# Designing an antibody against an Acinetobacter phosphodiesterase

The surface this antibody covers is a patch of helices and loops on the cytoplasmic glycerophosphodiester phosphodiesterase of Acinetobacter, where leucines and alanines lie beside glutamines and acidic side chains. All structures and effects here come from a structural model: they are plausible predictions, untested by experiment.

Target sequence: MTPTLSQSLKIMHDFEHIEVEVKAVETVEDAEKLTIELQKQLKDFKHTAVITSFDLKIHQALQQQKSDFKRGLLIEDDIQELAIEQALALGCCQIGWMNQLASDAILQATQAAGLNISVWTVNDIQRAQHLRELGIQGLITDFPKMMQNALGQVQ

Starting antibody Fv: VH: EVQLQQSGAELVRPGASVKLSCTTSGFSITNFILHWVKQRPEQGLEWIGRLFTKSGAIKYDPKFQGKATITVDTSSNTAYLHLSSLTSEDTAVYYCDGFQKNGPTDYWGPGTSVTVSS VL: DIVMTQSPSSLTVTTGEKVTMTCKSSQSFSKSSGRSSVMTWYQQKPGQSPKLLIYWGIFRASGVPDRFTGSGSGTDFTLSISGVQAEDLAVYYCQNSYSPPRTFGAGTKLELK

Structure prediction before any mutation:
């Protein structure tokens, strides 16, 4: 199965969802085939699944297919505000920022654009608390139990 | 039908200022990410800056800092480009380019010709 | 600033020929994953505003014929037109969409014989 499920911890609004990460494909045609099949397999999870990918071809295919799944653009390159433009143009509701790229300035610009935010991979409790103070909706961590305990017990 | 309309040609003297407009029809201006682009004869295209129309957030090419000011009035569906302290190097056609949110294409205005002449 | 160098500056071809033009960036757009390109191509016909042709490296804008193809990675990017038509007479510009400022190349003028 090409899609990869991941668990996301939502800090600010405390709801669970299933993030389905779709790996990059070689061609636009591959993206079109994969996304058609993915939507069929996820039809029972439309209200809880967020489809994420680094690959713009996956997002474009879902947009052209008029998918009503929520989508997140994952960012691992320092393209700054271009990521926000890409997410908006692709109809994404979320950006998943790599932690090393997630400056306060870019996170605030992302929020101002009306996009939800996940930050990955956050394993430092003080960093996670700072992100919560900024109002960040999601946090991806290698230590979800530890992070839930630390954030739930600290304001 | 989606269109971007731009204000008419300007003939101005050196040292003056000019304010160019770009108005959307068919959709709200907040459906676009707006870019301003300068084109001089024989010089090609120069990106001036980009505006997130809902938040008002702006990024400029450093070469246009202090020269260009981009603003938006969402209630009138109009964005503006203000050019100050005009010189002959500012003689150009100025385009607004609306990159549509939630879509794979853009819409260019027809351009506004600015001529700076003593 | 990222400098975009287009070549050739002009081309003269006959209808039906394949055309290839290039754009080189002064800075690599390589990604560790290789998952996206951020090069944009515009077409500007005489007396008209520019028109988006290819965005983010490979995606054709709405209404752009299949004969237009964007490709490339790193510093080297190509726009190809398979089977040039009379209506393709224009100047073609590449643009760095990777980071501000979003600099343009100087353009490649396509002429038909």
């Amino acid at each position: 199965m090409t899609p990869t499920l991941s668990q996301s911890l939502k800090i600010m609004h405390d709801f669970e969802h299933i993030e389905v990460e779709v790996k990059a494909v070689e061609t636009v045609e591959d993206a079109e085939k994969l996304t058609i099949e993915l939507q069929k397999q996820l039809k029972d999870f439309k209200h809880t699944a967020v489809i994420t990918s680094f690959d713009l071809k996956i997002h474009q295919a879902l947009q052209q297919q008029k998918s009503d799944f929520k989508r997140g653009l994952l960012i691992e390159d320092d393209i700054q505000e271009l990521a926000i433009e890409q997410a908006l143009a692709l109809g994404c509701c979320q950006i998943g920022w790599m932690n090393q790229l997630a400056s306060d300035a870019i996170l605030q610009a992302t929020q101002a654009a009306g996009l939800n935010i996940s930050v990955w991979t956050v394993n430092d409790i003080q960093r996670a608390q700072h992100l919560r103070e900024l109002g960040i909706q999601g946090l991806i961590t290698d230590f979800p139990k530890m992070m839930q305990n630390a954030l739930g017990q600290v304001q | 039908e989606v269109q971007l309309q731009q204000s008419g040609a300007e003939l101005v003297r050196p040292g003056a200022s000019v304010k160019l407009s770009c108005t959307t029809s068919g959709f709200s201006i907040t459906n676009f990410i707006l870019h301003w682009v300068k084109q001089r004869p024989e010089q090609g295209l120069e990106w001036i800056g980009r505006l997130f129309t809902k938040s008002g957030a702006i990024k400029y090419d450093p070469k246009f800092q202090g020269k260009a000011t981009i603003t938006v009035d969402t209630s009138s569906n109009t964005a503006y480009l203000h050019l100050s302290s005009l010189t002959s190097e500012d003689t150009a056609v100025y385009y607004c380019d609306g990159f549509q949110k939630n879509g794979p294409t853009d819409y260019w205005g027809p351009g506004t010709s600015v001529t700076v002449s003593s | 600033d990222i400098v975009m160098t287009q070549s050739p500056s002009s081309l003269t071809v006959t209808t039906g020929e394949k055309v290839t033009m290039t754009c080189k960036s002064s800075q690599s757009f390589s990604k560790s994953s290789g998952r996206s390109s951020v090069m944009t191509w515009y077409q500007q016909k005489p007396g008209q505003s520019p028109k988006l042709l290819i965005y983010w490296g490979i995606f054709r804008a709405s209404g752009v014929p299949d004969r237009f193809t964007g490709s490339g990675s790193g510093t080297d990017f190509t726009l190809s037109i398979s089977g040039v038509q009379a209506e393709d007479l224009a100047v073609y510009y590449c643009q760095n969409s990777y980071s501000p400022p979003r600099t343009f190349g100087a353009g490649t003028k396509l002429e038909l014989k």

Numbering runs sequentially along each chain. Antibody residues are marked heavy or light, and unmarked residues belong to the target.

Initially, heavy R50 forms salt bridges with E81 and E85, and light R102 also pairs with E85. Heavy I33 and heavy F52 rest against E85 and L88, the CDR-H3 backbone hydrogen-bonds to A89, and light W56 and light F59 cover L56. Each step mutates the parent, the best design so far.

## Heavy N102V

Q: What does heavy N102V do in CDR-H3?

A: It is predicted to weaken binding, so the parent stays. The asparagine hydrogen-bonds to Q63 and pairs its backbone with that of A89. Valine only grazes L88 and A89, and new packing of heavy P104 against A89 apparently cannot replace those bonds.

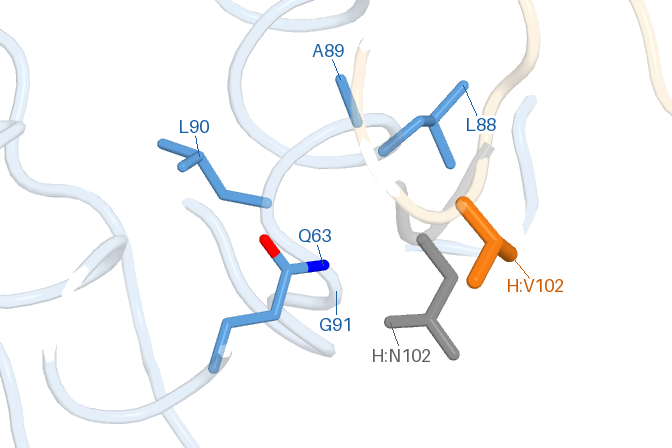
Heavy N102V near target Q63, L88 and A89, with the old side chain gray, the new one orange and target residues blue. Here and below, any dashes link polar atoms that lie close in one sampled model; the discussion ignores those that don't recur across predictions.

## Heavy N102G/light S37G

Q: How does heavy N102G/light S37G fare, with glycines in CDR-H3 and CDR-L1?

A: The pair comes out ahead in the prediction and becomes the parent. Heavy G102 bonds to Q63 through its backbone, keeps the A89 bond and adds one to L88, perhaps because glycine lets the loop approach closely.

Light position 37 has no stable contact before or after, but light S32 gains packing against E76 and light R35 bonds to Q86. Light Y55 loses its bond to Q60. Neither mutation can be credited alone.

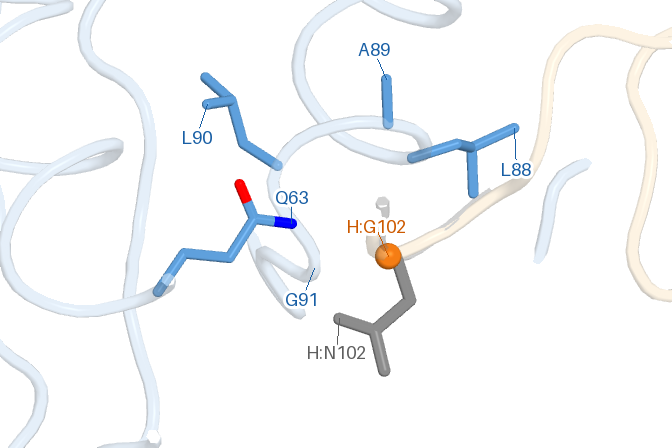
Heavy N102G beside target Q63, L88 and A89.

## Heavy I33H/H35K

Q: What follows from heavy I33H/H35K in CDR-H1?

A: The predicted effect is strongly negative, and the pair is dropped. In the parent, heavy I33 lies against E85 and L88, while heavy H35 just reaches E85. The variant cannot be placed reliably on the target. Lost nonpolar packing or a poorly accommodated lysine could be responsible.

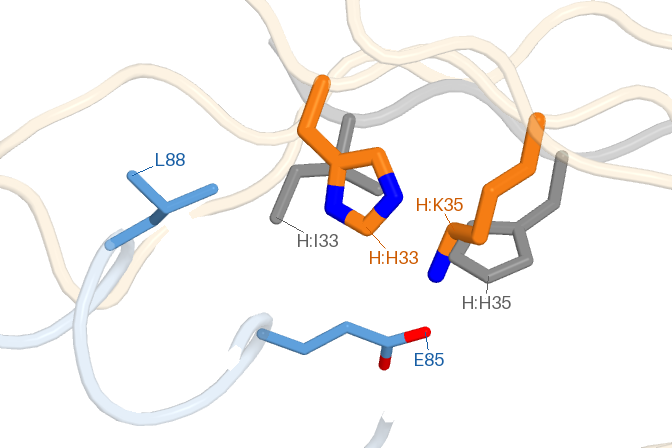
Heavy I33H/H35K with target E85 and L88.

## Light R102T

Q: What happens with light R102T in CDR-L3?

A: It is expected to hurt badly and is discarded. The arginine forms a salt bridge with E85, which a short, neutral threonine cannot do. That loss is a likely cause, although the variant's modelled position is too uncertain to show its contacts.

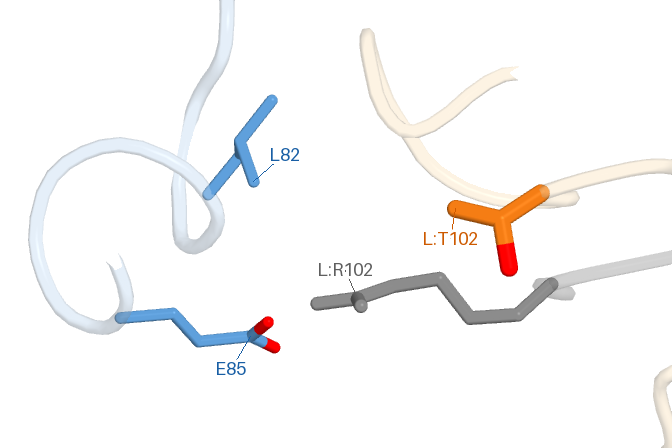
Light R102T near target L82 and E85.

## Light S32I

Q: How does light S32I in CDR-L1 compare with the parent?

A: It comes out far behind in the prediction, so serine stays. The serine sits against E76 and hydrogen-bonds to D77 through both backbone and side chain. No dependable pose emerges for isoleucine, whose nonpolar bulk may suit this acidic loop poorly.

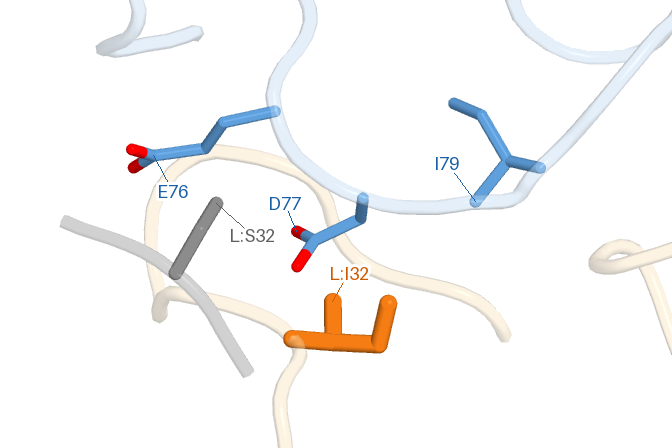
Light S32I laid onto the earlier design's pose, beside target E76, D77 and I79.

## Light S30E

Q: What is the effect of light S30E, also in CDR-L1?

A: It is predicted to weaken binding greatly and is not kept. Serine and glutamate both merely brush D77, so the contacts do not explain the drop. Repulsion between the two negative charges is one possibility.

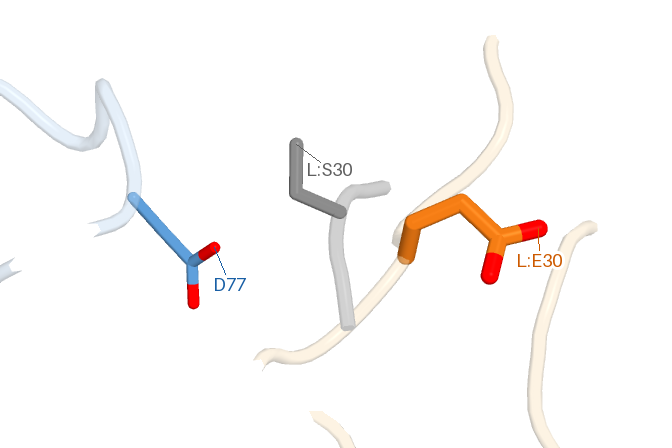
Light S30E next to target D77.

## Heavy G102A

Q: What does adding a methyl group through heavy G102A do?

A: The predicted effect is negative, and glycine remains. Its backbone bonds to Q63, L88 and A89 give way to faint contact with Q63 and A89. Alanine and valine both lose bonds that asparagine and glycine make, suggesting a backbone shape that the latter two adopt more easily.

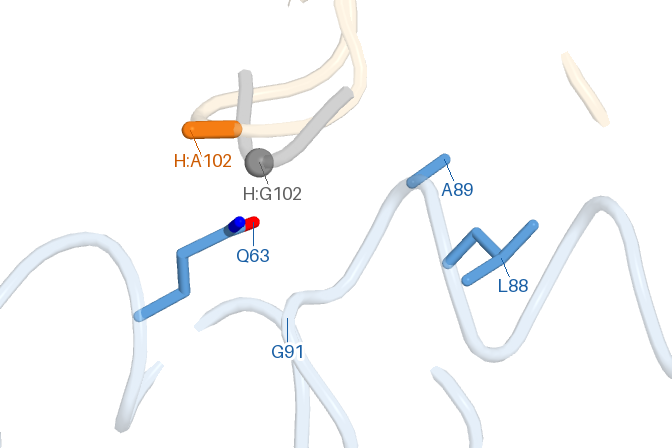
Heavy G102A with target Q63, L88 and A89.

## Heavy P104N

Q: How does heavy P104N fare in CDR-H3?

A: It is expected to help and is carried forward. Proline skims Q63, asparagine skims Q64, and heavy I33 gains packing against A89. These modest changes leave the result largely unexplained, though removing proline frees the backbone and supplies an amide hydrogen.

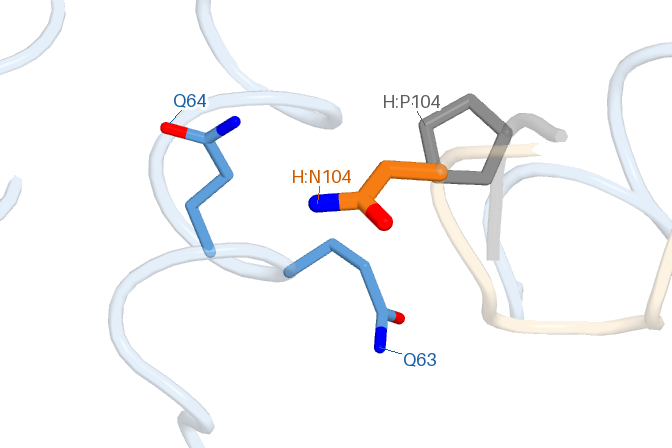
Heavy P104N near target Q63 and Q64.

## Light G57L/S99N

Q: What comes of light G57L/S99N, in CDR-L2 and CDR-L3?

A: The pair comes out behind in the prediction and is set aside. Neither original residue holds a stable contact, nor does the leucine, while the asparagine grazes I79 and Q80. Light Y55 regains its bond to Q60, but the parent's hydrogen bonds from heavy H35 to E85 and light R35 to Q86 disappear. The cost may be indirect and could stem from either mutation.

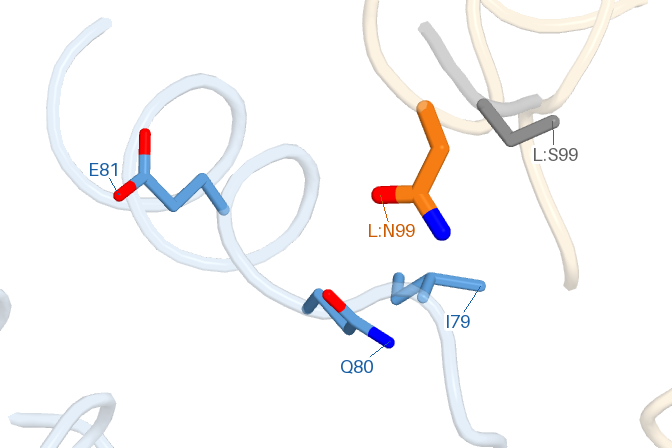
Light S99N beside target I79, Q80 and E81.

## Heavy K101L

Q: What does heavy K101L change in CDR-H3?

A: Binding is predicted to weaken, so lysine stays. Both side chains rest against L88. Heavy R50, light V38 and light Y55 gain contacts, but heavy I33 loses its packing with A89, heavy S55 its packing with A112 and heavy H35 its bond to E85. Leucine may shift how the heavy chain sits.

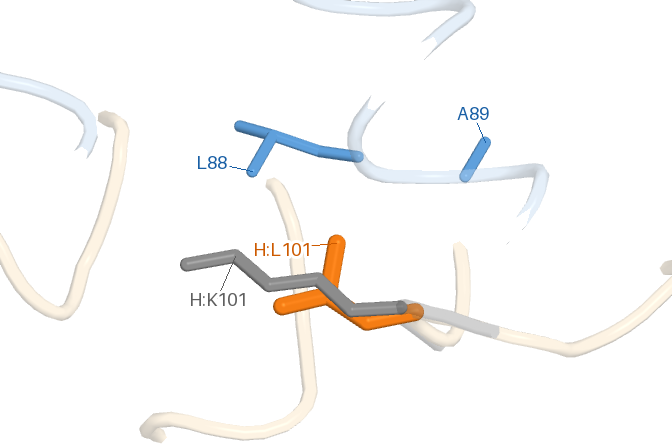
Heavy K101L with target L88 and A89.

## Light G34Q

Q: Where does light G34Q in CDR-L1 leave the design?

A: The predicted effect is roughly neutral, and the parent stays. Glycine lightly touches D55, L56 and K57, whereas glutamine packs against A24. This may offset losing the bond from heavy H35 to E85, along with light S32's packing against E76 and side-chain bond to D77.

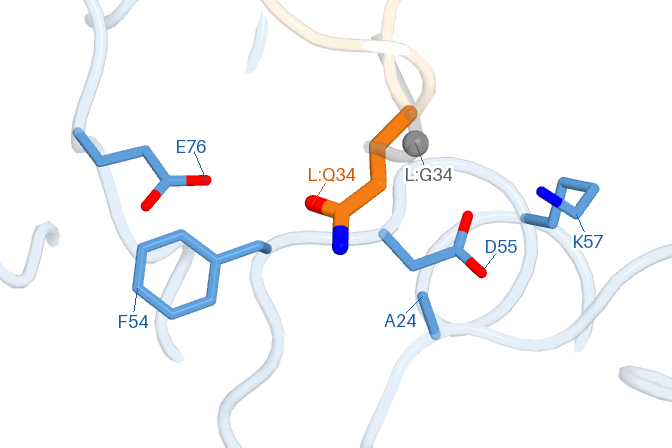
Light G34Q near target A24, D55 and K57.

## Light R102K

Q: What happens when light R102K swaps one positive residue for another?

A: The swap is expected to hurt, and arginine is retained. Lysine preserves the salt bridge with E85, but heavy H35 loses its bond to that glutamate. Together with the threonine result, this suggests that charge matters and that arginine's reach or hydrogen-bonding geometry adds something more.

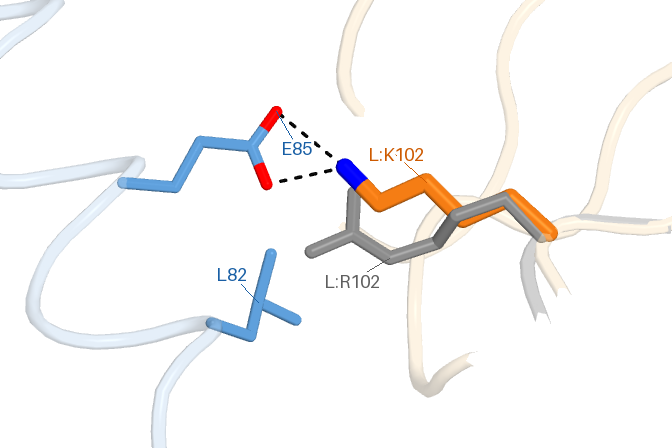
Light R102K beside target L82 and E85.

## Light S99N

Q: How does light S99N fare by itself?

A: Its predicted effect is negative, and it is dropped. Serine has no lasting contact, and asparagine only brushes E81, L82 and E85. Light V38, light Y55 and light Y98 gain contacts, while heavy I33 loses packing with A89 and light S32 with E76. The bond from light R35 to Q86 disappears in both variants carrying this mutation, making it a possible shared cause.

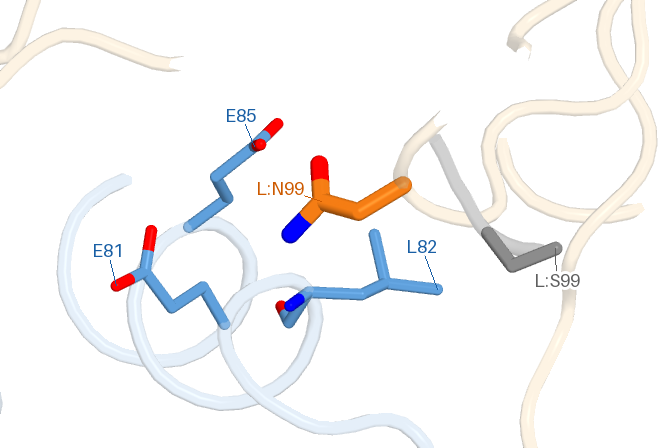
Light S99N with target E81, L82 and E85.

## Heavy F99V

Q: What results from heavy F99V in CDR-H3?

A: It is predicted to strengthen binding and gives the new parent. Phenylalanine presses against A89, which valine scarcely reaches. Heavy R50 gains packing and a salt bridge with E85, and heavy F52 meets E81. Meanwhile, heavy I33 loses packing with A89, and light W56 with Q86 and A89. The smaller side chain may let CDR-H2 settle against the glutamates.

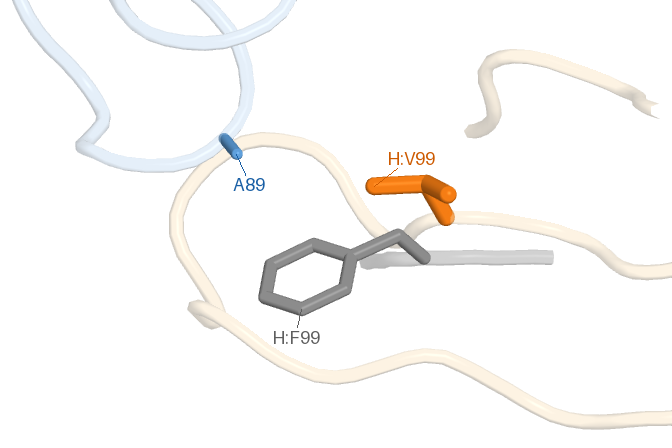
Heavy F99V next to target A89.

## Heavy N104S

Q: What does heavy N104S do to this parent?

A: It comes out behind in the prediction, so asparagine stays. By now, heavy N104 hydrogen-bonds to Q63, packs against Q63 and L90, and pairs its backbone with that of A89. Serine only grazes Q64, much as proline only grazes Q63 in an earlier parent, and may be too short to hold this arrangement. Light F59 gains packing with K57, while light W56 loses it with Q60.

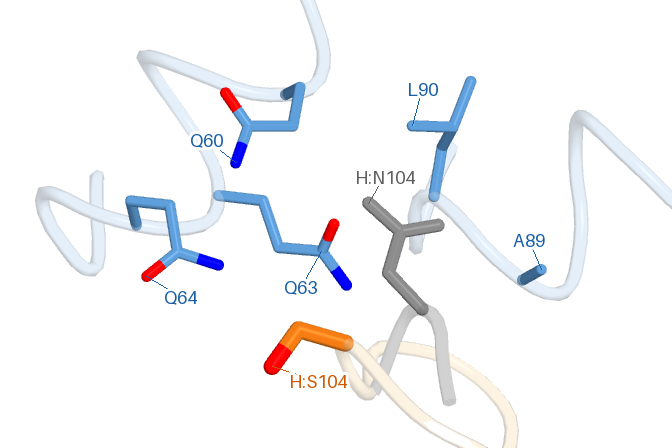
Heavy N104S near target Q63, Q64, A89 and L90.

## Heavy F99V/N102G/P104N with light S37G

The best design carries these four mutations and comes out far ahead of the start in the prediction, with a confidently modelled interface.

Final sequence: VH: EVQLQQSGAELVRPGASVKLSCTTSGFSITNFILHWVKQRPEQGLEWIGRLFTKSGAIKYDPKFQGKATITVDTSSNTAYLHLSSLTSEDTAVYYCDGVQKGGNTDYWGPGTSVTVSS VL: DIVMTQSPSSLTVTTGEKVTMTCKSSQSFSKSSGRSGVMTWYQQKPGQSPKLLIYWGIFRASGVPDRFTGSGSGTDFTLSISGVQAEDLAVYYCQNSYSPPRTFGAGTKLELK

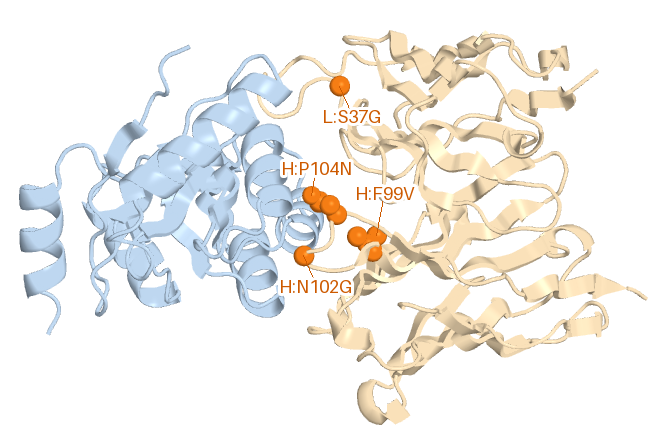
The final complex, with the target pale blue, the binder pale orange and side chains that differ from the start as orange spheres.

## What this target wants

Around target E81 and E85, the predictions favor positive charge flanked by nonpolar packing. Heavy R50 supplies the salt bridges, while heavy I33 and heavy F52 cover E85 and L88. Arginine is also preferred at light position 102, although its salt bridge is not among the final contacts.

Along Q63 and L88 to L90, they favor a CDR-H3 that bonds through its backbone, using heavy G102, heavy G103 and heavy N104. Valine is preferred to phenylalanine at heavy position 99, and lysine to leucine at heavy position 101.

In the final model, aromatic light Y55, light W56 and light F59 surround Q60. Polar residues serve the acidic loop: light S32 bonds to E76, and light R35 pairs with D77 while also bonding to Q86.

The predictions argue against glutamate at light position 30, isoleucine at light position 32, asparagine at light position 99 and the heavy I33H/H35K pair. They also disfavor alanine or valine at heavy position 102, and proline or serine at heavy position 104.